The starting design is an 89-residue helical minibinder directed at a DUF86 domain-containing protein from Desulfovibrionaceae.

Target: MNKTDLGIFKLLDDMRISSERILATLEGQTRESFLDSEASWAAQDIIARRLSIIGEAAASLSRKYPDFCEKHPEIPFRVIIGMRNILVHDYGAIDWMLVWNTIQQDIPPLFAHVCSLMQLLDAD

Starting design: MTLEEFFKQLESMEKNLQKIYKNLSPSEKKEFDDFLKELKKDVKEFIKKYPNIPDNEELDDDIEKESSKIFIKIGKFLQKIIKKKRKKK

Here is the predicted structure of the unmutated complex.
């Protein structure tokens, strides 16, 4: 694996690890249970941190490897980077419904796509 | 998510799975074939369960959660393959 592919692989791996943590944290949760901040504050804290890590990795990919990102529209870079930007705003003002909807729509496909791209990079 | 978006994501995923498959050893292809058979069954069962949803209608939470399980299963299978190869290096 060359230096460029290794750099991309490591950023994708950051996204993979945090995506898997999100999915594990929310396993068995409903929209209602997740939105109950008094009952779910620990899950909400984990989710906010993990989404921020994913967004930072996506921003780094977009900055350092724009040709890779252009080739792979299956990764929703804008949505993921945008979510990180929202999450670094005042923590007490986070729209957890927006967070829940983004996770349900985007994190499962992201996890699968990141894993597939890592496998393709590792195969050479 | 709509069914249209779901099928676009599956189609994109299938493209990448085919690229991976081409470079696998015979024993790896056997494992992948078994996984693909299970995946096709899961997709078929999902379609059968919800036959009357318009393609452009937003899925409710429960239906979207079921579609998400398909992607999670793909990611977990590929993650297992990645970890096996990294252990051998």
């Amino acid at each position: 694996m060359n230096k460029t592919d290794l750099g991309i692989f490591k950023l994708l791996d950051d996204m993979r690890i945090s995506s898997e943590r999100i999915l594990a944290t929310l396993e068995g949760q409903t929209r209602e249970s997740f939105l109950d901040s008094e009952a779910s504050w620990a899950a909400q804290d984990i989710i906010a941190r993990r989404l921020s890590i994913i967004g930072e990795a996506a921003a780094s990919l977009s900055r350092k490897y724009p040709d890779f990102c252009e080739k792979h529209p299956e990764i929703p870079f804008r949505v993921i980077i945008g979510m990180r930007n929202i999450l670094v705003h005042d923590y007490g003002a986070i729209d957890w419904m927006l967070v829940w909807n983004t996770i349900q729509q985007d994190i499962p496909p992201l996890f699968a796509h990141v894993c597939s791209l890592m496998q393709l990079l590792d195969a050479d | 998510m709509t069914l249209e978006e779901f099928f676009k994501q599956l189609e994109s995923m299938e493209k990448n799975l085919q690229k991976i498959y081409k470079n696998l050893s015979p024993s790896e292809k056997k494992e992948f074939d078994d996984f693909l058979k299970e995946l096709k069954k899961d997709v078929k069962e999902f379609i059968k369960k919800y036959p009357n949803i318009p393609d452009n209608e937003e899925l409710d939470d429960d239906i979207e959660k079921e579609s998400s399980k398909i992607f999670i299963k793909i990611g977990k299978f590929l993650q297992k393959i990645i970890k096996k190869k990294r252990k051998k290096k």

The binder lays its first and third helices against a largely helical surface. Helix 1 follows the target from Gln105 to Leu120. Helix 3 runs from the target's Arg31, across Pro108, Phe111, Ala112 and Cys115, toward Phe9. All structures and binding effects described here come from computer modelling, not from measurement. Each mutant is built on, and compared with, the best design so far, called the template.

## Mutant 1: I81S

The binder's Ile81, on helix 3, only grazes the target's Gln119. Carrying I81S, the binder forms a predicted interaction that roughly matches the template's. The serine hydrogen-bonds to Gln119, but the binder's Ile82 loses contact with that residue, so the changes may offset each other. The starting design remains the template.

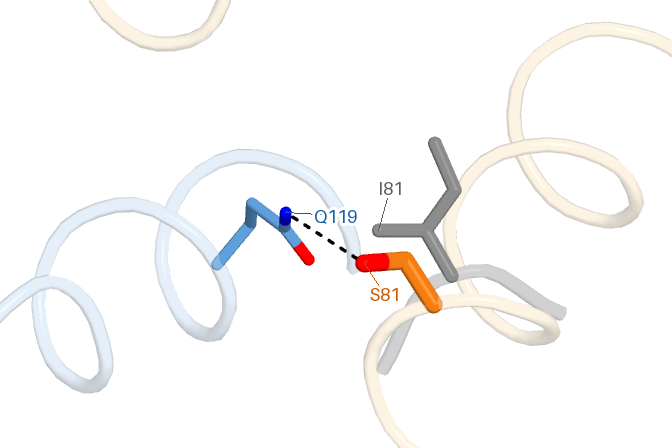
I81S beside the target's Gln119, with the old side chain gray, the new one orange and target residues blue. Here and below, any dashes link polar atoms that lie close in one sampled model; some don't hold up in repeat predictions, and the text doesn't count them.

## Mutant 2: S12D+K76R+I82L

The binder's Ser12 lies at the fringe near the target's Glu74 and His113, while Lys76 rests on target Phe111, and Ile82 on target Cys115 and Gln119. These substitutions leave predicted binding about where it was. Asp12 stays peripheral, Arg76 keeps the Phe111 contact, and Leu82 turns to the target's Phe9, Met118 and Asp122, apparently exchanging one patch for another. None is retained.

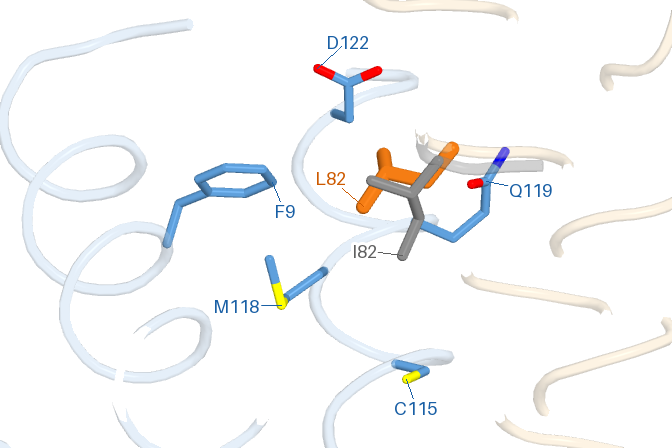
I82L among the target's Phe9, Cys115, Met118, Gln119 and Asp122.

## Mutant 3: I72L+I74Y+K89S

On helix 3, Ile72 contacts the target's Leu23 and Pro108, and Ile74 its Ala112. The binder's terminal Lys89 forms a salt bridge with target Asp122. The modelled interaction suffers badly in this mutant. Leu72 shifts to target Phe111, Tyr74 adds a hydrogen bond to target Ser116, and the salt bridge disappears. The binder's Met13 also loses the target's Ala112 and His113, suggesting that the bulky tyrosine crowds helix 1, although any of the substitutions could contribute.

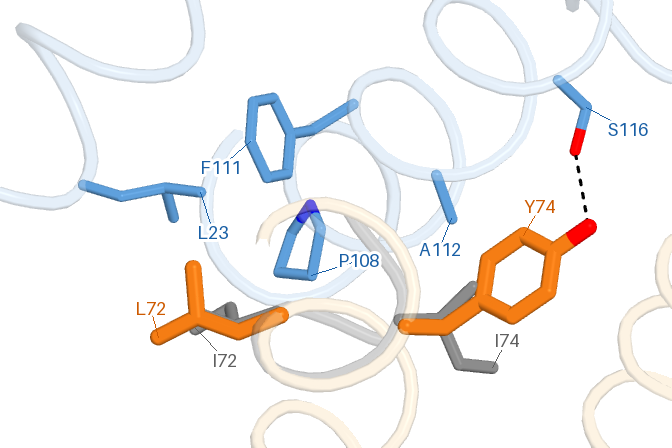
I72L+I74Y with the target's Leu23, Pro108, Phe111, Ala112 and Ser116.

## Mutant 4: I20K+S68E+L78K

The binder's Ile20 lies against the target's Ser116, Gln119 and Leu120, and Leu78 against its Cys115 and Ser116. Binder Ser68 touches target Pro108 and hydrogen-bonds to the backbone of target Gln104. Predicted recognition is far poorer than in the template, and the model finds no reliable placement for the binder. All three substitutions put charges on an uncharged surface, where shedding water without finding a partner is probably costly.

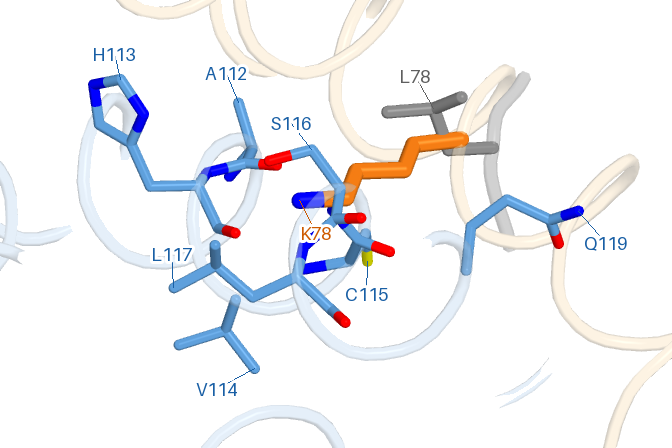
L78K, laid onto the template's pose, near the target's Ala112, Cys115, Ser116 and Gln119.

## Mutant 5: F71Q

The ring of binder Phe71 covers the target's Pro108, Pro109 and Ala112. Once F71Q is made, the computed interaction is severely undermined. Glutamine still reaches the prolines but loses Ala112. This single substitution suggests that the patch needs a broad nonpolar face, which a flexible amide cannot supply.

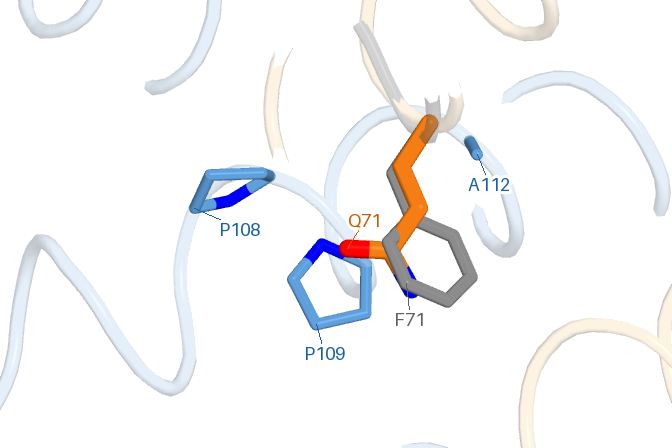
F71Q over the target's Pro108, Pro109 and Ala112.

## Mutant 6: G75N

Gly75, on helix 3, makes only glancing contact with the target's Phe111, Ala112 and Cys115. With G75N, the binder is predicted to hold the target much less firmly, and its position becomes uncertain. Glycine probably lets the helices approach closely, leaving no room for asparagine. A residue can matter greatly despite having little contact of its own.

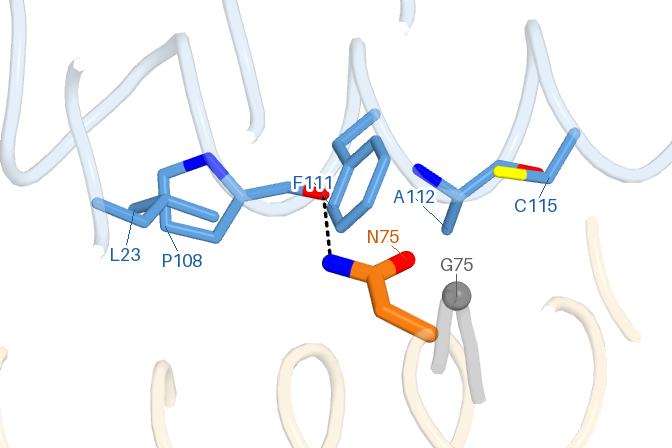
G75N with the target's Leu23, Pro108, Phe111, Ala112 and Cys115.

## Mutant 7: E64D

Glu64, early in helix 3, leans on the target's Gln104. Carrying E64D, the binder forms a stronger predicted interaction than the template does. Aspartate keeps the charge but is one methylene shorter and scarcely reaches Gln104. No new contact explains the gain. This mutant becomes the template.

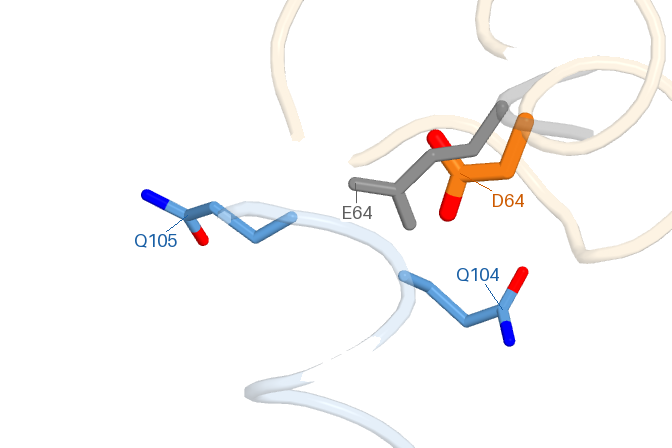
E64D near the target's Gln104 and Gln105.

## Mutant 8: I20T+S68G+I72T

In the new template, the binder's Ile20 meets target Ser116, Gln119 and Leu120, Ser68 meets target Pro108, and Ile72 meets target Leu23. Together, these substitutions shift modelled binding sharply for the worse. Thr20 hydrogen-bonds to Gln119 but gives up its other partners, while Gly68 and Thr72 hardly reach the target. The smaller residues probably leave gaps that a hydrogen bond cannot offset, and glycine may also loosen the helix.

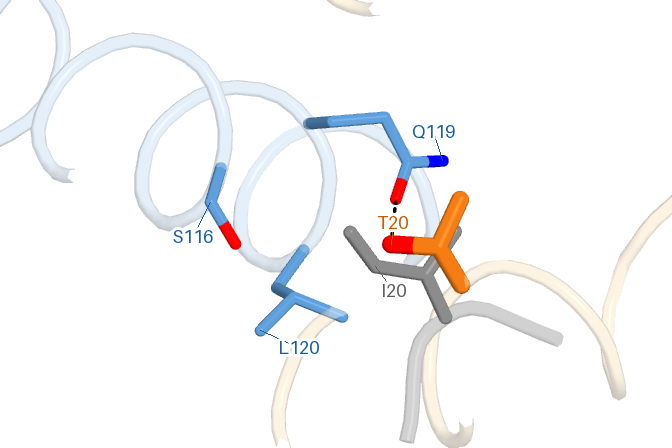
I20T beside the target's Ser116, Gln119 and Leu120.

## Mutant 9: I72Y+I81Q+K85I

The binder's Ile72 contacts target Leu23, while Ile81 and Lys85 sit at the rim near target Gln119, with Lys85 also near target Asp122. The predicted interaction suffers in this mutant. Tyr72 reaches both Leu23 and Phe111 on the target, and binder Lys76 gains a salt bridge to target Glu20, so the contacts do not explain the decline. Since Gln81 and Ile85 remain peripheral, a poor fit of the tyrosine is one possibility.

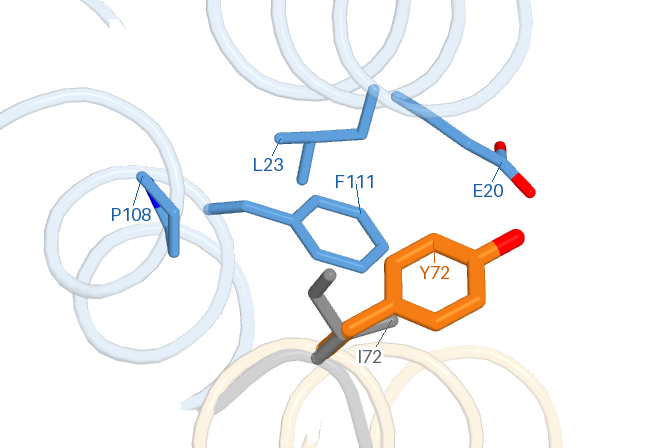
I72Y among the target's Glu20, Leu23, Pro108 and Phe111.

## Mutant 10: Q9H

Gln9, on helix 1, rests on the target's Pro109 and hydrogen-bonds to its His113. In the Q9H mutant, predicted recognition improves over the template. Histidine preserves both contacts, and the backbone of binder Met1 gains a hydrogen bond to target Gln105, though some contacts elsewhere lapse. A flat ring may fit the proline better while still offering a polar nitrogen to His113. Q9H joins E64D in the template.

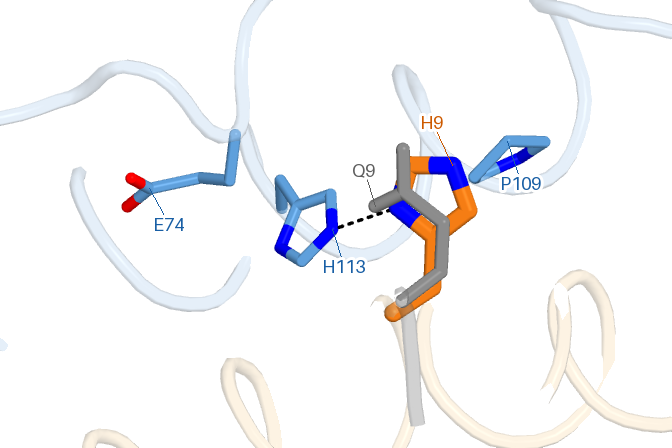
Q9H with the target's Glu74, Pro109 and His113.

## Mutant 11: K41S

Lys41, on helix 2, has no lasting contact with the target. Once K41S is made, the computed interaction is essentially preserved. Serine makes no steady contact either, as expected so far from the interface, and the template is unchanged.

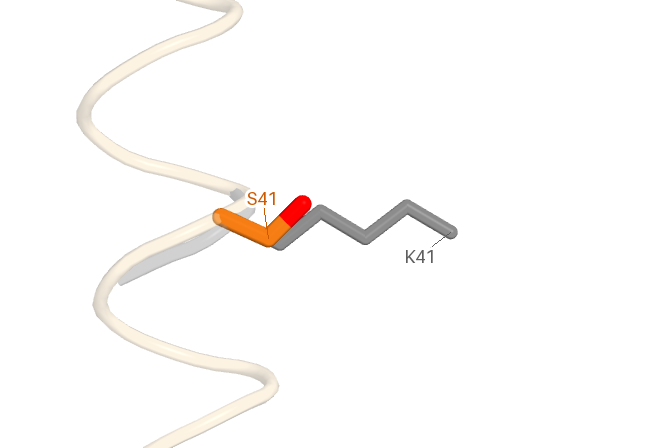
K41S, with no target residue close enough to be drawn.

## Mutant 12: M13Q+Q79D+I82L

The binder's Met13 lies on target Ala112, His113 and Ser116, and Ile82 on target Cys115 and Gln119. Binder Gln79 hydrogen-bonds to the target's Arg16 and Glu20 and touches its Phe111. With these substitutions, the binder is expected to hold the target far less firmly. Asp79 forms a salt bridge with Arg16 but sits close to the like-charged Glu20. Gln13 makes hydrogen bonds to Ala112's backbone and His113, yet the start of helix 1 loses contacts. Leu82 lies as it does in mutant 2, where it is tolerated, so charge repulsion or lost nonpolar packing at position 13 is the likelier cause.

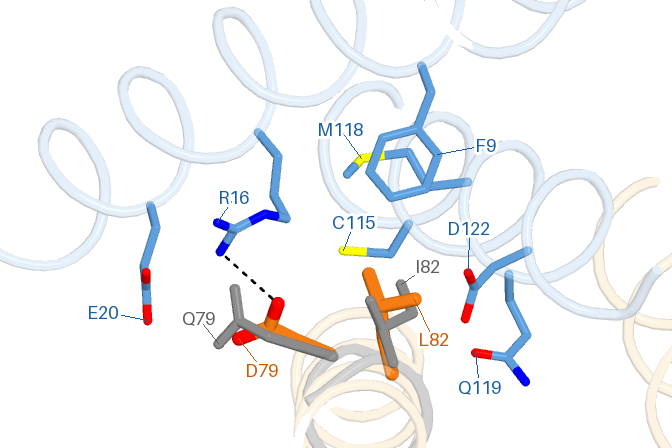
Q79D+I82L with the target's Phe9, Arg16, Glu20, Cys115, Met118, Gln119 and Asp122.

## Mutant 13: E5L+N23H+K85L

The binder's Glu5 hydrogen-bonds to target Gln105. Binder Asn23 skims target Ala123, and Lys85 skims target Gln119, Asp122 and Ala123. Carrying these substitutions, the binder roughly matches the template in predicted binding. Leu5 trades the hydrogen bond for packing, His23 settles against Ala123, and Leu85 stays marginal. These edge positions appear permissive, and none of the substitutions is kept.

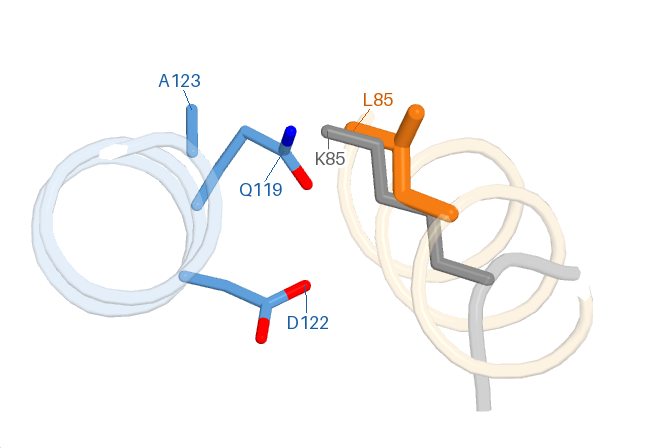
K85L near the target's Gln119, Asp122 and Ala123.

## Mutant 14: H9N+D61I+S68V

The binder's His9 engages target Pro109 and His113, Asp61 forms a salt bridge with target Arg31, and Ser68 touches target Pro108. Placed in the template, these substitutions shift predicted binding unfavorably. Asn9 keeps the His113 hydrogen bond but loses Pro109, Ile61 leaves the interface, and Val68 still meets Pro108. Losing the ring or the salt bridge could each account for the result.

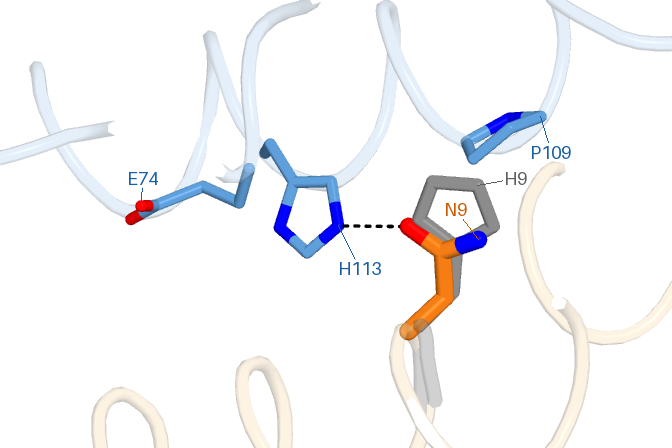
H9N with the target's Glu74, Pro109 and His113.

## Mutant 15: Q79T

The binder's Gln79 bridges the target's Arg16 and Glu20 through hydrogen bonds and touches its Phe111. The modelled interaction is largely unaffected by Q79T. Threonine retains only packing against Arg16, so those hydrogen bonds seem dispensable. If Asp79 contributes to the decline in mutant 12, its charge is more likely responsible than the lost bonds. The template stands.

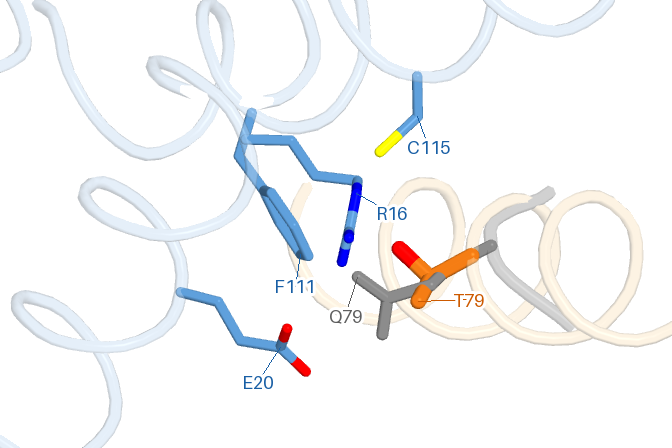
Q79T with the target's Arg16, Glu20, Phe111 and Cys115.

## Mutant 16: M13L+I82L+K85R

The binder's Met13 contacts target Ala112, His113 and Ser116, Ile82 contacts target Cys115 and Gln119, and Lys85 lies at the rim by target Asp122. Predicted recognition improves over the template. Leu13 keeps a nonpolar surface against Ala112 and His113. Leu82 reaches the target's Phe9, Met118 and Asp122, now also retaining Gln119 and making a backbone hydrogen bond to it. Arg85 remains peripheral, while binder Arg86 moves against Asp122. Better packing may explain the gain, but no substitution can be credited alone. All three are retained.

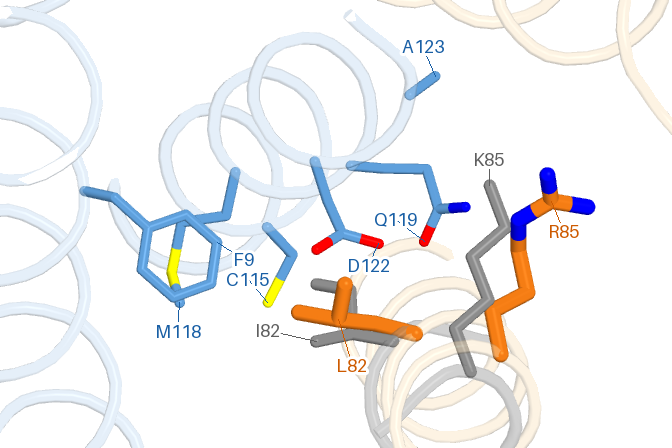
I82L+K85R among the target's Phe9, Cys115, Met118, Gln119, Asp122 and Ala123.

## The resulting design

The best design overall is mutant 16, which carries Q9H+M13L+E64D+I82L+K85R. Its interface is modelled with confidence, and its predicted binding is far better than that of the starting design.

Final design: MTLEEFFKHLESLEKNLQKIYKNLSPSEKKEFDDFLKELKKDVKEFIKKYPNIPDNEELDDDIDKESSKIFIKIGKFLQKILKKRRKKK

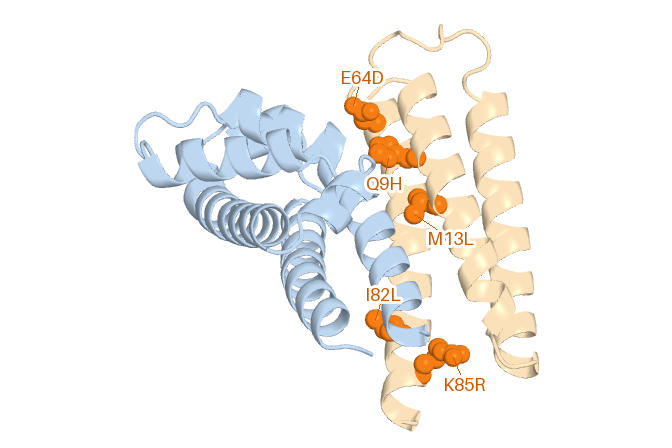
The final complex, with the target pale blue, the binder pale orange and side chains that differ from the start as orange spheres.

## What the target wants

The predictions favor a close, mostly nonpolar fit along the target helix from Pro108 to Leu120. The clearest preferences on the binder are Phe71 over the prolines and Gly75 facing target Phe111, Ala112 and Cys115. Single substitutions also favor histidine at binder position 9, against target Pro109 and His113, and the shorter aspartate at position 64.

Evidence from combined substitutions is less direct. It supports medium-sized aliphatic side chains at binder positions 13, 20, 72, 74, 78 and 82, serine at 68, and Asp61 opposite target Arg31. Binder positions 5, 23, 41 and 81 appear tolerant, and position 79 accepts either glutamine or threonine.

The predictions discourage charged or polar replacements in the nonpolar core, added bulk where the helices meet closely, and an acid beside the target's Glu20. An extra hydrogen bond does not appear to make up for lost packing.